# A nanobody against a Streptomyces nucleotidyltransferase domain

The binder covers a patch of a Streptomyces nucleotidyltransferase domain-containing protein: a helix faced with leucine and alanine, neighbouring proline-bearing loops and a few acidic side chains. Every structure and binding outcome here is computed rather than measured.

Target: MTPTLVDPHAVPAVLRPYFTELVRRTHRLCGARLVSVVAVGSVALGDYRHGRSDVDVTVVLDGPPPASLLLDLAAELAHPALPCPAAGLELAVYDVGFAARPSGDAGYLLDLNTGPLLPFAGQVAGADAP

Starting nanobody: QVQLQESGGGLVQTGGSLRLSCKASGRTSGILEMAWSRQAPGKQREFVASIVLRIGSPYYSGSVKGRFTVSRDNAKETVYLQMNDLKPEDSAVYYCAANNPFLGRSRKGSYDYWGRGTQVTVSS

The predicted pose of the binder on its target:
């Protein structure tokens, strides 16, 4: 089954190189677990304003990933490794089972916030410390 | 708990160099990014440089780019800030900071763990 990936040509032109590389790195790192990478928020709604808006991305995985995958993904998508041209990146990773059945838990596997104002802020829900 | 200890600060003349070190201890294996910030008297703390430990990617503020270099030695759990061509405006307390996403405490706009700082004074 081919994952659903945001088409870089469907986003504002100024963001196209960024989305292209974000999708490529996410697909490479997640492999067969990858269900989808989609834009949400202002980019998806068509009201993105360059200089003001964040890029918001949702990643859905099928099956529990090892903690090292989540760390590798956060490392490669953090602003120092992939400079964000927007106000910042807000990226959430979910398991496909949770996305279908929301609960009282945190809901995400990874909650990454990164950008030019603070190059990294990330949180891995429910993971034991390595 | 992650603890951060800075060292290497001191007094140096304009145009000189210093190398700062920050050693991490405690639950360090989940640290993803380590950073340097600085605060001069009467000013807000400002970001200086950071490095993603897993892949070595650095990031610099515009005021230090080209003069400062951040680096890592993961085996020693230490990051460095090489400061060259120092100017009086670089005088500040320099703080080491870190995030560990496995400890569940990351706040947007801030690092989770901070050192006590080391003073750098650049004389005219």
């Amino acid at each position: 089954m081919t994952p659903t990936l945001v088409d870089p040509h469907a986003v504002p032109a100024v963001l196209r190189p960024y989305f292209t590389e974000l999708v490529r790195r996410t697909h490479r790192l997640c492999g067969a677990r990858l269900v989808s990478v989609v834009a949400v928020g202002s980019v998806a709604l068509g009201d993105y304003r360059h200089g003001r808006s964040d890029v918001d991305v949702t990643v859905v995985l099928d099956g529990p990933p090892p903690a090292s995958l989540l760390l590798d993904l956060a490392a490669e998508l953090a602003h120092p490794a992939l400079p964000c041209p927007a106000a910042g990146l807000e990226l959430a990773v979910y398991d496909v089972g949770f996305a279908a059945r929301p609960s009282g838990d945190a809901g995400y596997l990874l909650d990454l916030n990164t950008g030019p104002l603070l190059p990294f802020a990330g949180q891995v829900a429910g993971a034991d410390a390595p | 708990q992650v603890q951060l200890q800075e060292s290497g600060g001191g007094l140096v003349q304009t145009g000189g160099s210093l190398r700062l070190s920050c050693k991490a201890s405690g639950r360090t294996s989940g640290i993803l990014e380590m950073a340097w910030s600085r605060q001069a008297p009467g000013k807000q703390r400002e970001f200086v440089a950071s490095i993603v430990l897993r892949i070595g990617s650095p990031y610099y503020s515009g005021s230090v780019k080209g003069r400062f270099t951040v680096s890592r030695d993961n085996a020693k759990e230490t990051v460095y800030l090489q400061m060259n061509d120092l100017k009086p405006e670089d005088s500040a307390v320099y703080y080491c900071a870190a995030n560990n996403p496995f400890l569940g405490r990351s706040r947007k706009g801030s690092y989770d763990y901070w050192g006590r700082g080391t003073q750098v004074t650049v004389s005219s």

Numbering runs sequentially along each chain, not by an antibody scheme. Initially, the binder's CDR1 and CDR2 loops lie against the target's helix at L71 to A75, with CDR2 extending over target H79 to A81. CDR3 reaches target L71, L118, D54 and E90. Each mutant is built from, and compared with, the best design so far.

## The charged contacts

For S29E+L32Y+S106N+K108Y, the predicted outcome is a large loss of affinity. Binder S29 and S106 have no stable contacts, but L32 rests on target A74 and A75, and K108 forms salt bridges with target D54 and E90. Tyrosine cannot replace that positive charge. The mutant has no reliable pose, however, and no single change can be blamed.

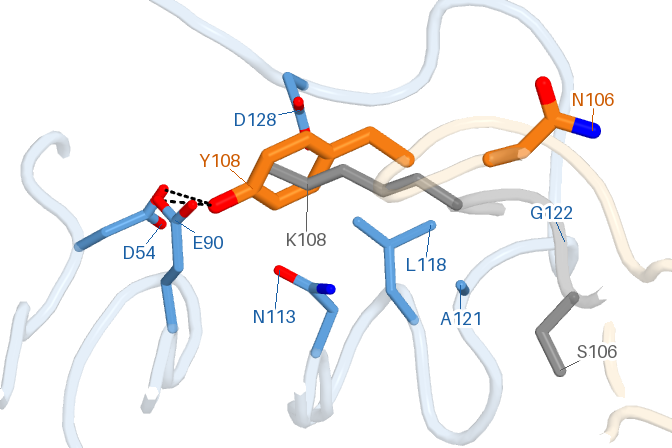
K108Y and S106N near target D54, E90 and N113, with old side chains gray, new ones orange and target residues blue. Each close-up shows one of several predicted models, with close polar atoms joined by dashes; the description keeps to bonds found in a majority of the models.

With G30K+S50N+R54M+G109E, the binder is predicted to fall far below the best design so far. Binder R54 lies along target L71 and A75 and pairs with D72, while the other three positions make little or no contact. Methionine keeps a long nonpolar chain but gives up the charge. That may matter, though the mutant cannot be placed with confidence.

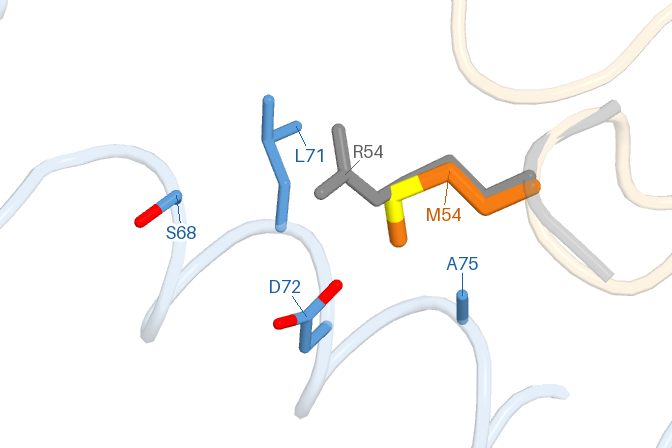
R54M laid onto the earlier pose, beside target L71, D72 and A75.

## CDR3 beside the helix

F102I is a predicted improvement and becomes the best design so far. In CDR3, phenylalanine contacts only target L71; isoleucine, in a shifted pose, reaches both L70 and L71. A branched hydrocarbon suits these leucines, and the broader contact plausibly explains the gain.

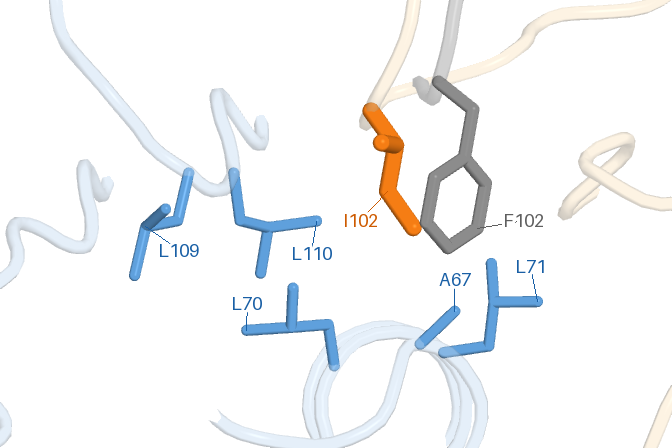
F102I, with the old binder laid onto the new pose, near target L70, L71 and L110.

L103P gives a predicted affinity loss. Neither side chain at this CDR3 position holds a contact with the target. The pose moves, bringing binder E33 against target P80 but breaking the salt bridge between binder K108 and target E90. Proline restricts the backbone, so the cost may come through loop shape.

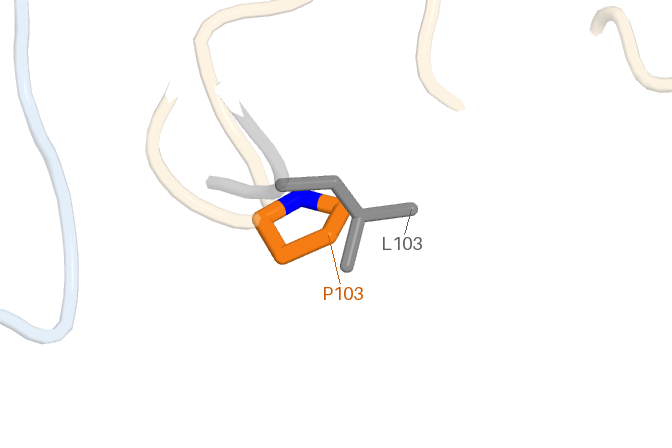
L103P, with no target residue close enough to be drawn.

## CDR2 and the later part of CDR3

For I55T+S106P, the prediction is a steep drop in affinity, with no dependable pose. Binder I55 sits against target A75, and S106 by now hydrogen-bonds to target D111. Threonine offers less nonpolar surface, and proline has no hydroxyl for that bond, so either change could be responsible.

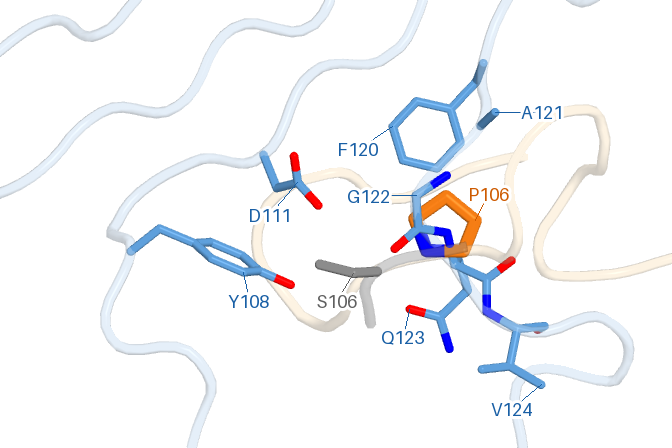
S106P laid onto the earlier pose, near target Y108, D111 and F120.

With I55K+L103V+G109H+Y113A, the binder is expected to underperform the best design so far by a wide margin. Binder K55 keeps the contact with target A75, adds A81 and forms a salt bridge with E76. As the pose shifts, binder V103 and H109 only brush the target, and position 113 stays out of contact. These contacts do not explain the loss, but they show that a new salt bridge is no guarantee.

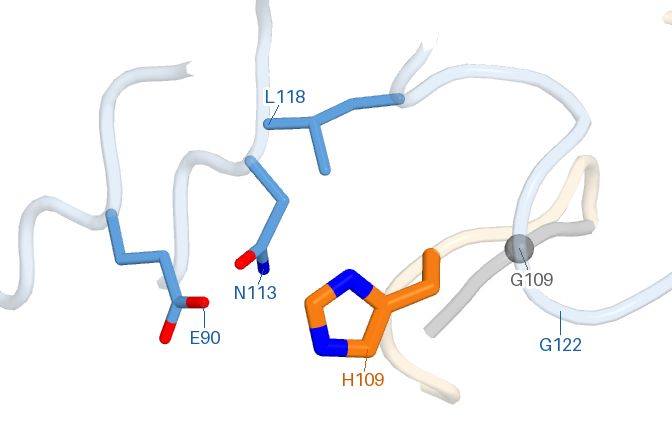
G109H, with the old binder laid onto the new pose, near target E90, N113 and L118.

Y113L is a predicted regression. This CDR3 position has no lasting target contact before or after, yet the pose shifts and binder Y111 leaves target P119. The tyrosine at 113 may support the loop from within the binder.

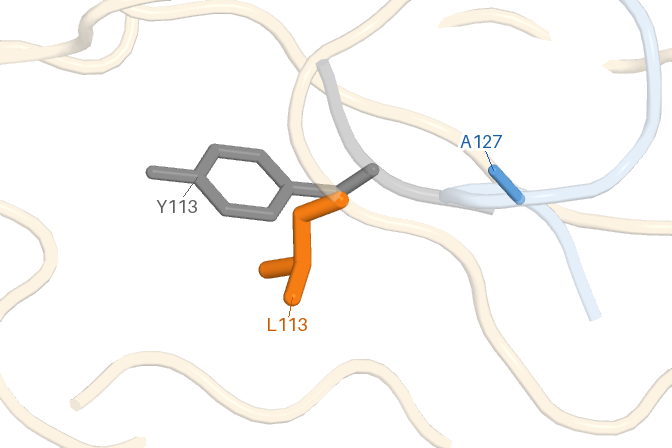
Y113L near target A127.

S57A gives roughly unchanged predicted affinity and is not kept. In CDR2, serine lies against target P80 and A81; alanine, in a shifted pose, retains only P80. The hydroxyl appears dispensable on this nonpolar loop.

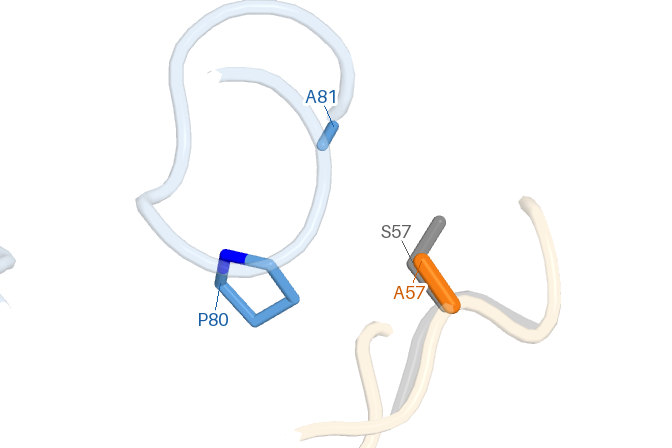
S57A beside target P80 and A81.

For R107L, the predicted outcome is a loss of affinity. Neither residue at this CDR3 position engages the target, but the pose changes, and neighbouring K108 loses its salt bridge with target E90 while settling against D54. The same bridge breaks with L103P, suggesting an indirect cost in both mutants.

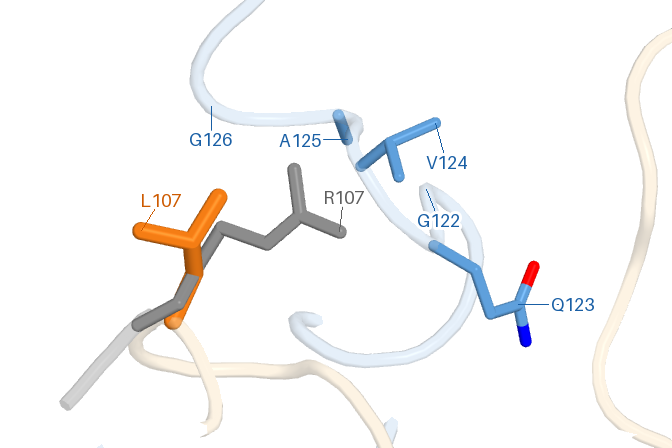
R107L near target G122 to G126.

## Between helix and strand

With G30N+I102F, the binder is predicted to outperform the best design so far, and both changes are carried forward. In a new pose, the restored phenylalanine extends beyond target L70 and L71 to A67 and the strand residue L110. Binder R45 and W114 also meet target V124.

This mutant differs from the start only by G30N, so asparagine in CDR1 seems to let the ring sit better than it originally does. How is unclear, since N30, like glycine, merely grazes target L71.

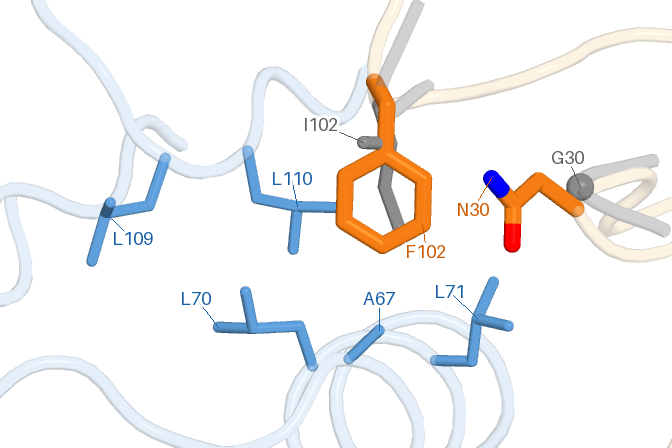
I102F and G30N, with target A67, L70, L71, L109 and L110.

S57A+P58A+L103P+S110R is a predicted improvement, and all four changes are kept. Binder S110 only skims target P119, whereas R110 hydrogen-bonds to the backbone of target A87, T114 and L117, and also to N113. Arginine suits such a site, with its long reach and several hydrogen-bond donors. Binder P103 now rests on target Y108 and L109, while positions 57 and 58 keep their contacts. The pose shifts, releasing target V124.

R110 is an appealing explanation, but it is never tested alone. Notice also that L103P, unfavorable by itself earlier, belongs to a better design in this setting.

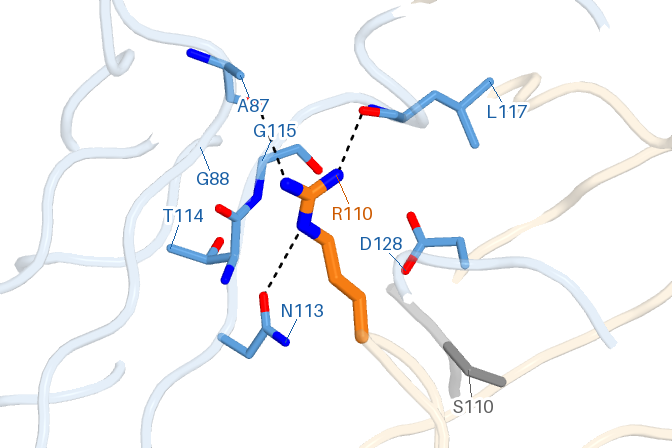
S110R among target A87, N113, T114, G115 and L117.

F102Y gives a large predicted affinity loss. Of the ring's four target partners, A67, L70, L71 and L110, only L71 remains, and binder R110 loses its bond to the target's L117 backbone. The sole addition is a hydroxyl, which this nonpolar patch probably cannot accommodate.

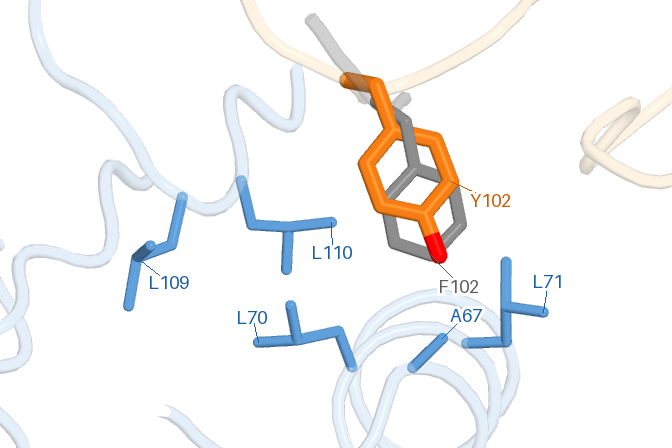
F102Y beside target A67, L70, L71 and L110.

For E33Q+V52M+A58G+F102V, predicted affinity falls sharply and no convincing pose emerges. Beforehand, binder E33, V52 and, marginally, A58 meet target P80, with V52 also on A75. Valine at 102 may be too short to span helix and strand, and methionine at 52 may crowd its site, but these effects cannot be separated.

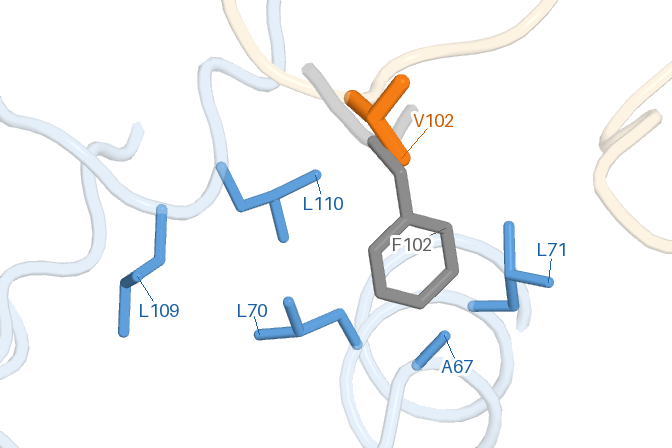
F102V near target A67, L70, L71 and L110.

## CDR1 and CDR2 along the helix

With I55L, the binder is predicted to perform much like the best design so far, so I55 stays. Leucine preserves the nonpolar contact with target A75 and adds E76. Binder R110 again loses its bond to target L117, which suggests that this one bond is not essential.

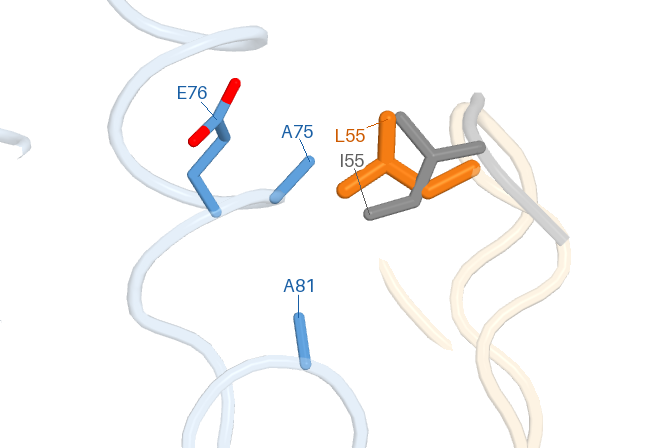
I55L beside target A75, E76 and A81.

L32F+P103L+R105Y+R107Q is a large predicted regression. Binder F32 adds target A78 and L112 to the existing A74 and A75, and position 105 remains peripheral. However, binder L103 leaves target Y108 and L109, and Q107 loses the salt bridge and backbone hydrogen bond that R107 by now makes with target D111. The pose also shifts, rearranging the bonds of binder R110. Losing hold of the strand plausibly outweighs the added helix contact, though no change is isolated.

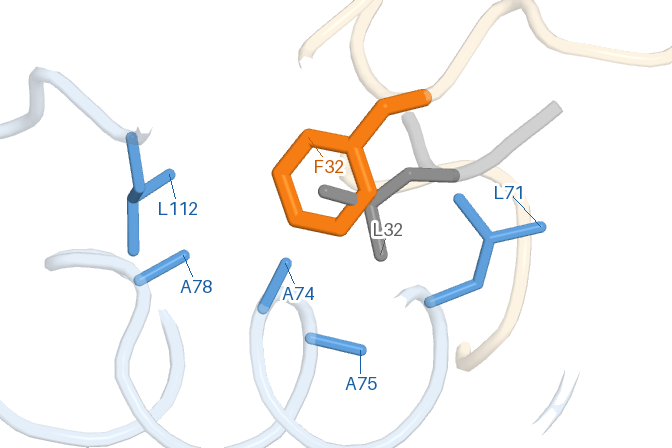
L32F near target A74, A75, A78 and L112.

## The whole interface

The best design overall is the starting nanobody with G30N+S57A+P58A+L103P+S110R. It has a confidently modelled interface and is predicted to bind far better than the start.

Final nanobody: QVQLQESGGGLVQTGGSLRLSCKASGRTSNILEMAWSRQAPGKQREFVASIVLRIGAAYYSGSVKGRFTVSRDNAKETVYLQMNDLKPEDSAVYYCAANNPFPGRSRKGRYDYWGRGTQVTVSS

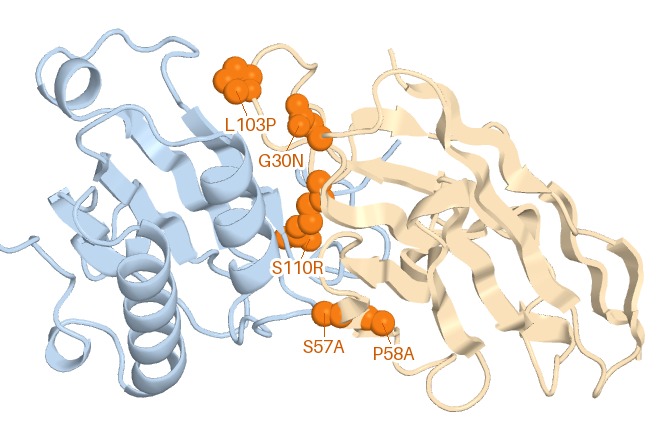
The final complex, with the target pale blue, the binder pale orange and side chains that differ from the start as orange spheres.

The predictions favor nonpolar coverage of the target's helix and the P80 loop. Binder L32, V52 and I55 (or leucine) gather around target A75, a small residue at 57 lies on P80, and Y59 covers H79 and P80. Binder R54 supplies the positive charge for target D72. Position 102 needs a hydrophobic side chain, and in the favored design, which includes N30, phenylalanine spans target A67, L70, L71 and L110.

Along the target's strand, the predictions favor CDR3 with P101 bonded backbone to backbone with target D111, P103 against Y108 and L109, R107 paired with D111, and R110 donating hydrogen bonds around N113 to L117. Support for P103 and R110 comes from combined changes.

The clearest thing to avoid is tyrosine at binder position 102. The predictions also disfavor leucine at 107 or 113 and, less certainly, removing the charge at 54, since even residues without target contacts appear to influence how the loops sit.